Target, a metazoan DUF4440 domain-containing protein: MSTLKDEIEACNVKFMAAFDKGDMAALSLCYSEDCKLMPTGAGVMEGREAVPKIFQSVRDAGATKVVLRTVEVGPMGGGDVVYERGSYTFYKGDGSTFDDGKYVVIWKRIGGQLYLYTDIFNTNGSQ

Starting minibinder: GESESLTEFEIYLFFKIAREIQKIPDPEERKEKAKELAKKFLEFQKKNGVYDKKALEELKKILFGQ

Computed backbone of the complex, before any changes:
């Protein structure tokens, strides 16, 4: 029987694969239609259409790979909402670090499938 | 708005890269990369209608040590 953390990590594998391929359509489908994204240094961006804009900008700046490391996962309310806290590393094409940081995200189970609903991520480095 | 927030994120990325360029040990490579980034930033400002003289001056200070 897989744990909630296992389920979240499986979702993150899909996210990482989509980012690594530059497949913004697949990456966007990791998010709910009404998601909210809050990347380092910026205000809130709303909607699935923000996803490719943010992550293509990260790729255009030099990142070609992402590793996500889930630290903490727990259900909220009846379990249809799930929080995750973790860390990320974006890598350049030469294998060096582009950026590392931490995130808190809220997942929603919609029709049995988990989608990223609220996503804040913040660099460990200087802003 | 959405375009304003994306612009903020892109400016953050420019400044991040500028700080990384300053860590390049080889002065010729550092100078070449700095000139390239400054050119991209000016084109970004033109494209997005973001003509913030203060941001340009701050970026130049990071890139050129002034």
């Amino acid at each position: 029987m897989s744990t909630l953390k296992d389920e979240i990590e499986a979702c993150n594998v899909k996210f990482m694969a989509a980012f690594d391929k530059g497949d913004m359509a697949a990456l966007s489908l990791c998010y709910s239609e009404d998601c909210k994204l809050m990347p380092t240094g910026a205000g809130v961006m709303e909607g699935r259409e923000a996803v490719p804009k943010i992550f293509q900008s990260v790729r255009d700046a030099g990142a070609t790979k992402v590793v996500l490391r889930t630290v903490e996962v727990g259900p909220m309310g009846g379990g249809d909402v799930v929080y995750e806290r973790g860390s990320y590393t974006f890598y350049k094409g030469d294998g060096s670090t582009f950026d590392d940081g931490k995130y808190v995200v809220i997942w929603k189970r919609i029709g049995g499938q988990l989608y990223l609903y609220t996503d804040i991520f913040n660099t460990n480095g200087s802003q | 708005g959405e375009s304003e927030s994306l612009t903020e994120f892109e400016i953050y990325l420019f400044f991040k890269i500028a700080r990384e360029i300053q860590k390049i040990p080889d002065p010729e490579e550092r100078k070449e990369k700095a000139k390239e980034l400054a050119k991209k930033f000016l084109e970004f400002q033109k494209k997005n209608g973001v003509y913030d003289k203060k941001a340009l001056e701050e970026l130049k200070k990071i890139l050129f040590g002034q």

All structures and binding outcomes described here are computed predictions, not experimental measurements.

## Round 1

What do Ser5→Trp and Leu13→Met do in the binder's first helix?

Result: Predicted binding is greatly reduced relative to the starting design, our initial template. Ser5 had packed against target Gly43 and Met45 and hydrogen-bonded to the Val44 backbone, while Leu13 met target Ser57, Ala61 and Phe98. The variant has no reliable binding arrangement. Tryptophan may be too bulky, but the changes cannot be separated.

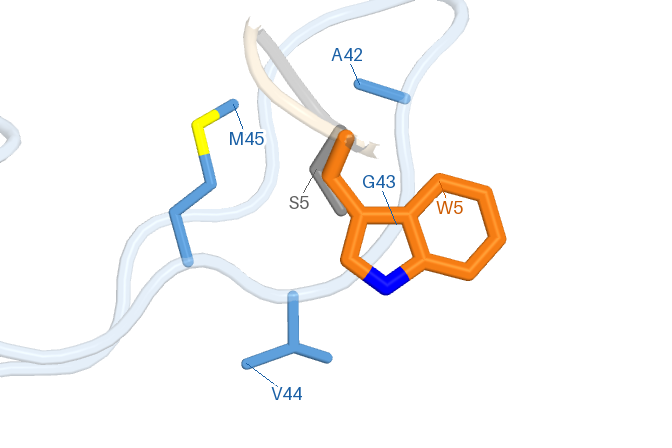
Ser5→Trp near target Gly43, Val44 and Met45, with the old side chain gray, the new one orange and target residues blue. These views use one predicted model apiece and draw its polar contacts as dashes; the text goes by what most predictions agree on, which may be fewer bonds.

## Round 2

How does the same helix respond to Glu8→Leu and Lys16→Arg?

Result: The pair is predicted to diminish binding. Leu8 still touches target Ala42 but cannot make glutamate's hydrogen bond to the Gly43 backbone. Arg16 keeps lysine's backbone bond to target Phe98 and adds a salt bridge with Asp99, so the loss at position 8 is the likelier cause.

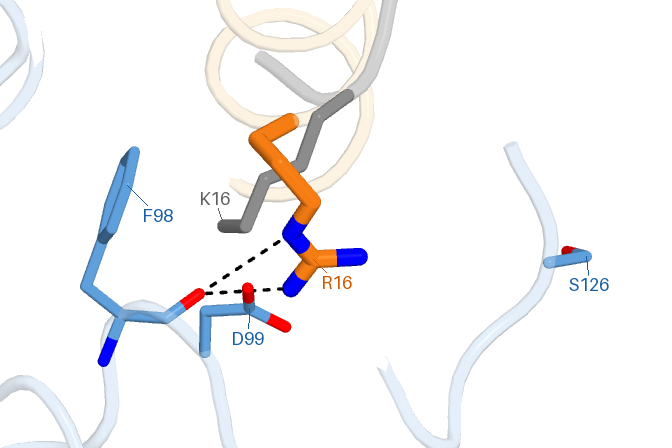
Lys16→Arg beside target Phe98, Asp99 and Ser126.

## Round 3

What if Phe9→Leu accompanies Leu13→Met?

Result: These changes are predicted to be very damaging, and the binder cannot be placed with confidence. Phe9 had rested on target Pro39, Ile54 and Val58, a hydrophobic patch that the smaller leucine may fill poorly. Met13 could also contribute.

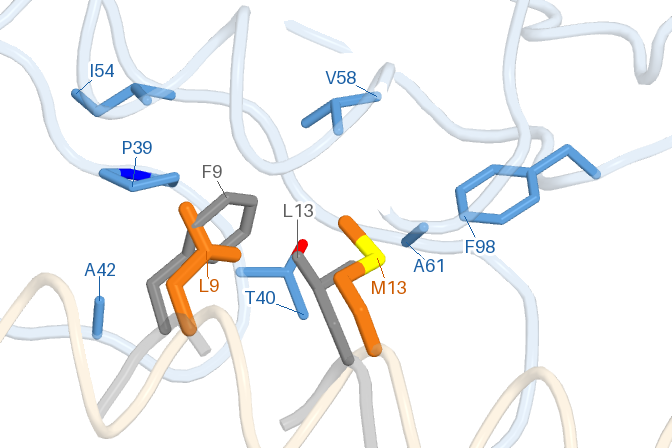
Phe9→Leu and Leu13→Met among target Pro39, Ile54, Val58 and Phe98.

## Round 4

What does Lys16→Tyr do alone?

Result: Predicted binding falls sharply, with no dependable model of the complex. Lysine had lain along target Phe98 and Asp99, bonding to the Phe98 backbone. A rigid, neutral ring probably suits this acidic spot less than a flexible, positive chain.

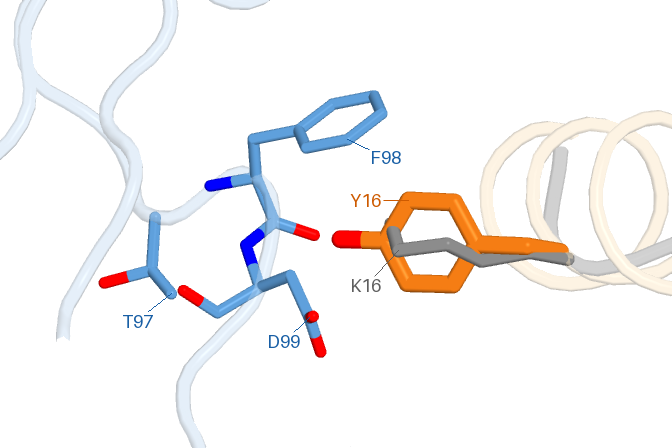
Lys16→Tyr, laid onto the template's pose, near target Thr97, Phe98 and Asp99.

## Round 5

What happens when Glu8→Gln and Glu20→Gln remove negative charge from the first helix?

Result: Predicted binding is improved, and this design becomes the template. Gln8 preserves the contact with target Ala42 and the bond to the Gly43 backbone. Gln20 trades a salt bridge with target Lys92 for a hydrogen bond to the Phe98 backbone, while binder Lys16 gives up its own bond there and forms a salt bridge with Asp99. Either change could be responsible.

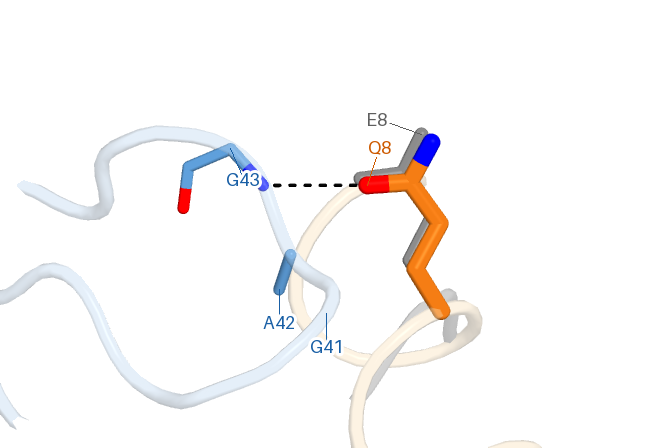
Glu8→Gln beside target Gly41, Ala42 and Gly43.

## Round 6

How do the neighboring changes Tyr12→Arg and Leu13→Phe fare?

Result: They are predicted to diminish binding severely, leaving no trustworthy placement. Tyr12 had covered target Thr40 and Thr123, and Leu13 lay against Ser57, Ala61 and Phe98. Arginine may bring charge to a surface that prefers a ring, or phenylalanine may crowd leucine's site.

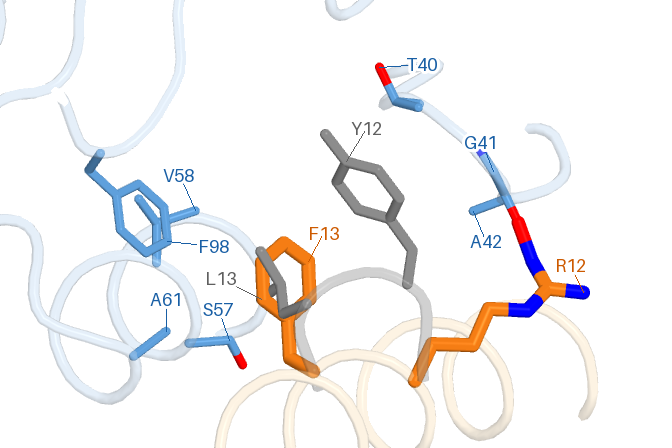
Tyr12→Arg and Leu13→Phe near target Thr40, Ser57, Ala61 and Phe98.

## Round 7

What follows from Ser5→Leu and Lys16→Leu?

Result: Predicted binding is much reduced. Leu5 still meets target Gly43 and Met45, and Leu16 still meets Phe98 and Asp99. However, lysine's salt bridge to Asp99 and hydrogen bond to the Ser126 backbone disappear. Packing alone seems insufficient at position 16, though the larger residue at position 5 may also cost something.

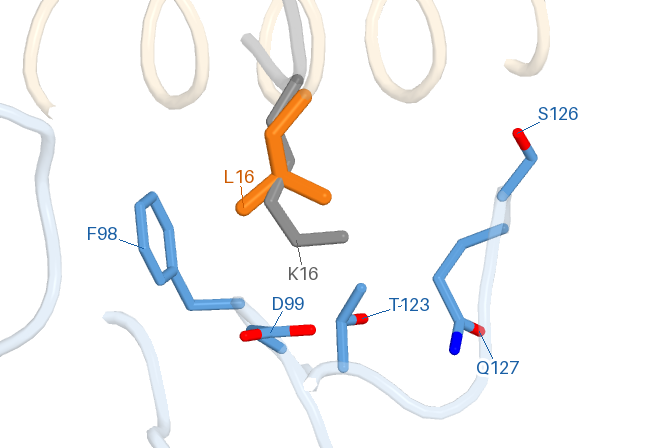
Lys16→Leu near target Phe98, Asp99 and Ser126.

## Round 8

How does the first helix take Leu13→Ser with Lys16→Pro?

Result: The combination is predicted to be highly damaging, and no convincing complex emerges. Serine offers little of leucine's hydrophobic surface to target Ala61 and Phe98. Proline cannot pair with target Asp99 and tends to disrupt helices. Either could explain the loss.

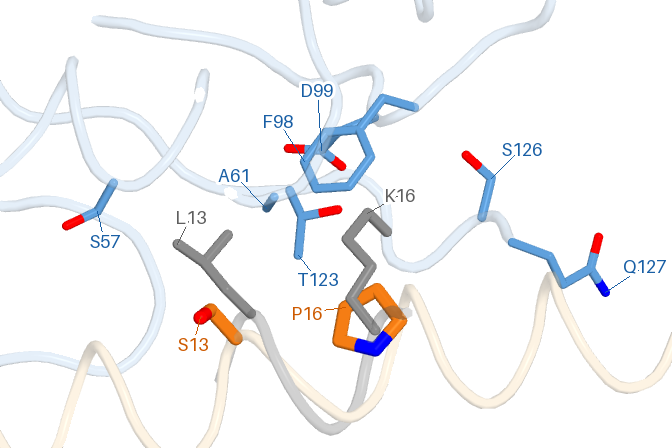
Leu13→Ser and Lys16→Pro, laid onto the template's pose, near target Ala61, Phe98 and Asp99.

## Round 9

What does Ile17→Val, a trim of one methyl group, do?

Result: It is predicted to boost binding and joins the template. Val17 keeps isoleucine's contact with target Ala61 and adds Phe98, while binder Leu13 now reaches target Val58. The smaller side chain may let the helix settle more snugly.

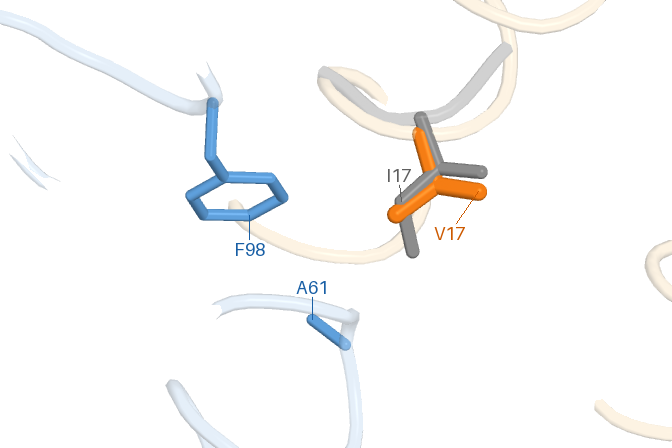
Ile17→Val beside target Ala61 and Phe98.

## Round 10

What comes of Leu13→Met paired with Arg19→Lys?

Result: Predicted binding is reduced. Met13 retains target Val58, Ala61 and Phe98 but loses Ser57, as does binder Glu10, which had hydrogen-bonded to it. Arg19 only grazed target Ser126, and Lys19 makes no lasting contact. Leucine's branched shape may fit better, although Met13 is never tested alone.

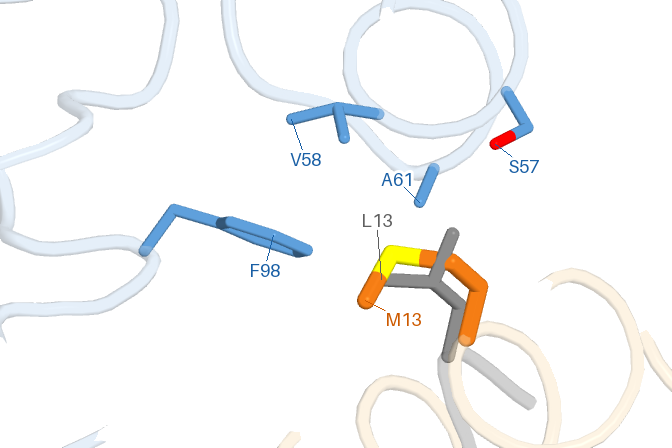
Leu13→Met among target Ser57, Val58, Ala61 and Phe98.

## Round 11

What is the effect of Gln8→Asp?

Result: This change is predicted to be damaging. Asp8 touches target Ala42 but loses the hydrogen bond to the Gly43 backbone. Glutamate and glutamine both make that bond, whereas leucine and aspartate do not, suggesting that the position needs both length and a polar tip.

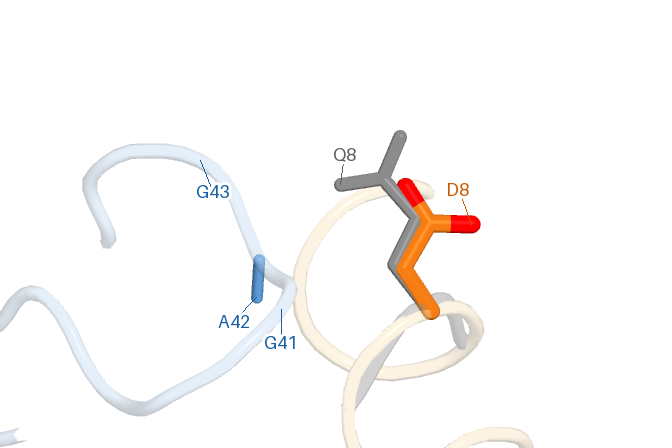
Gln8→Asp beside target Gly41, Ala42 and Gly43.

## Round 12

What about Glu2→Asn, at the start of the first helix, with Tyr12→Phe?

Result: The pair is predicted to be advantageous and is carried forward. Asn2 keeps the hydrogen bond to the backbone of target Glu46, removes the like-charge pairing with its side chain, and packs against Met45. Phe12 covers target Thr40 and regains Thr123, so tyrosine's hydroxyl appears dispensable. Binder Phe9 also reaches target Phe121. Charge relief and closer packing may both contribute.

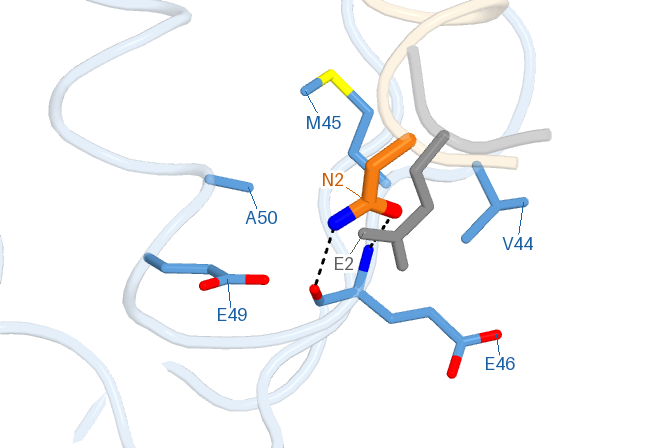
Glu2→Asn near target Met45, Glu46 and Glu49.

## Round 13

How do the charge reversals Glu10→Lys and Glu58→Lys, in the binder's first and third helices, play out?

Result: Predicted binding is improved, and both enter the template. Lys10 packs against target Ser57 in place of glutamate's hydrogen bond. Lys58 bonds to the backbone of target Gln127, where Glu58 had no stable partner. Binder Phe12 and Arg19 also engage Gln127. A better hold on the target's tail may explain the gain, but neither change is isolated.

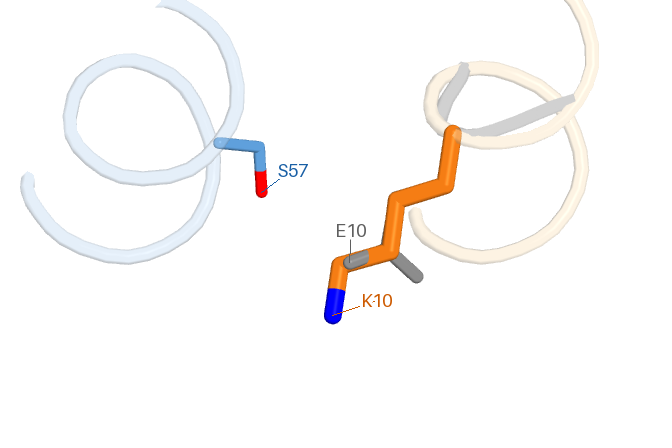
Glu10→Lys beside target Ser57.

## Round 14

What do Ser5→Ala and Ile11→Thr do in the first helix?

Result: Predicted binding is essentially unchanged, so the template stays. Ala5 loses serine's hydrogen bonds to the backbones of target Gly43 and Val44 but keeps the packing on Gly43 and Met45. Position 11 has no persistent target contact either way. Alongside the tryptophan and leucine variants, this suggests that small size matters more than a hydroxyl at position 5.

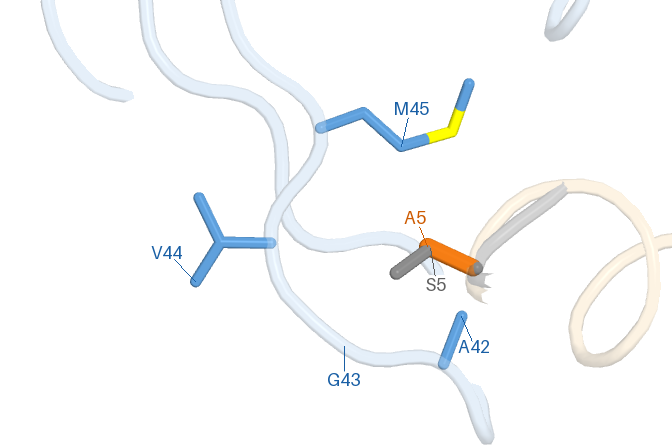
Ser5→Ala near target Gly43, Val44 and Met45.

## Round 15

What happens with Leu6→Asn and Phe9→Leu?

Result: A steep drop in binding is predicted. Asn6 keeps target Met45 but loses Lys53. Leu9 keeps target Pro39 and Ile54 but no longer reaches Val58 or Phe121. Both Leu9 designs fare poorly, consistent with a need for the larger ring, although each carries another change.

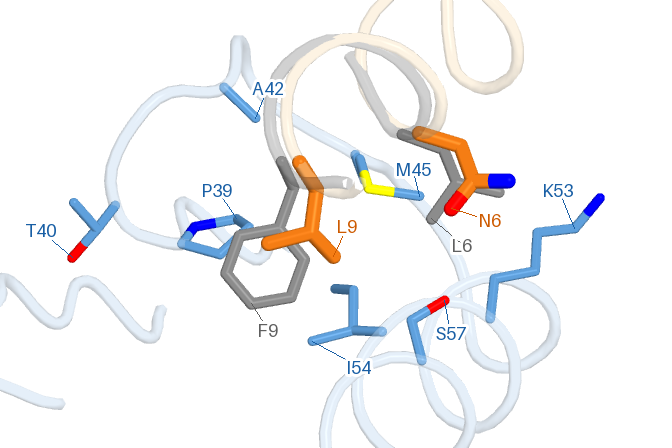
Leu6→Asn and Phe9→Leu near target Pro39, Met45, Lys53 and Ile54.

## Round 16

How do Ser3→Gln in the first helix and Lys31→Arg in the second affect the design?

Result: They are predicted to be tolerated, without a clear gain, and are not kept. Neither position engages the target consistently, before or after.

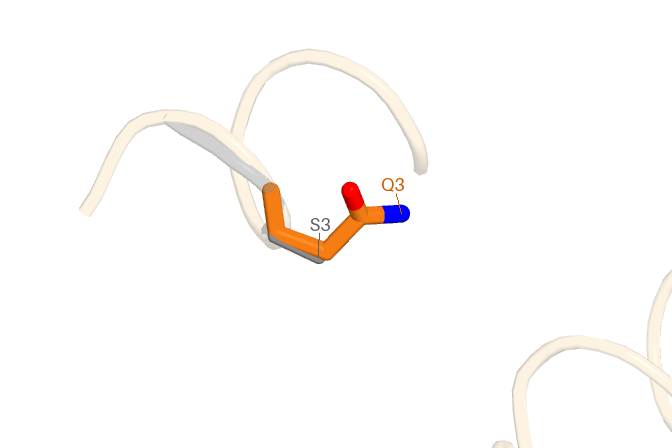
Ser3→Gln, with no target residue close enough to draw.

## Round 17

What about Thr7→Val and Arg30→Lys, also in the first and second helices?

Result: Predicted binding stays about level, and the template is retained. Both are conservative in size, and neither position holds a contact with the target.

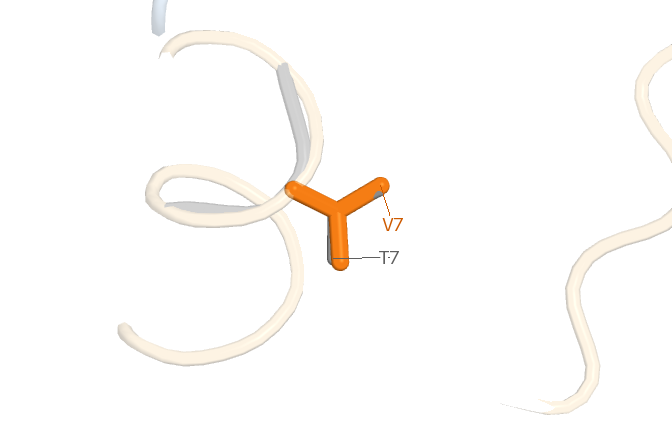
Thr7→Val, with no target residue near enough to show.

## What the predictions favor

The best design comes from round 13, with a confidently modelled interface and predicted binding far better than at the start. It carries Glu2→Asn, Glu8→Gln, Glu10→Lys, Tyr12→Phe, Ile17→Val, Glu20→Gln and Glu58→Lys.

Final minibinder: GNSESLTQFKIFLFFKVARQIQKIPDPEERKEKAKELAKKFLEFQKKNGVYDKKALEKLKKILFGQ

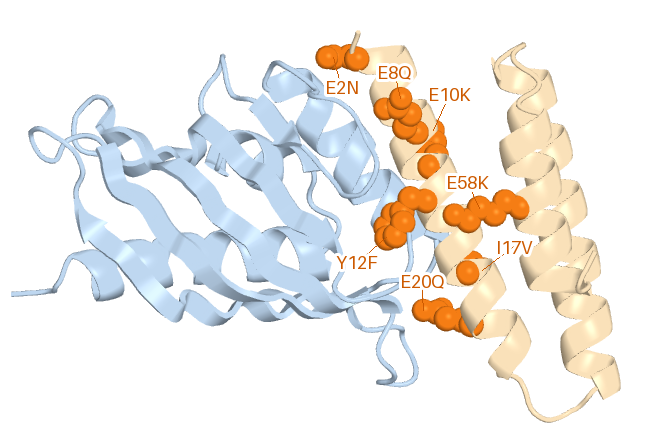
The final complex, with the target pale blue, the binder pale orange and the changed side chains as orange spheres.

The predictions favor a hydrophobic face on the binder's first helix: Leu6 against target Met45 and Lys53, Phe9 on Pro39, Ile54, Val58 and Phe121, an aromatic ring at position 12 over Thr40 and Thr123, and Leu13 and compact Val17 beside Phe98.

Around that face, they favor a small residue at position 5, a long polar one at 8 to reach the target's Gly43 backbone, and a flexible positive one at 16 for Asp99. Neutral Asn2 beside target Glu46, Gln20 at Phe98, Lys10 at Ser57 and Lys58 at Gln127 also appear helpful, though each arrives in a pair.

The clearest things to avoid are aspartate at position 8 and tyrosine at 16. Paired changes also caution against bulk at 5, smaller side chains at 6 or 9, arginine at 12, replacing Leu13, and any loss of the positive charge at 16.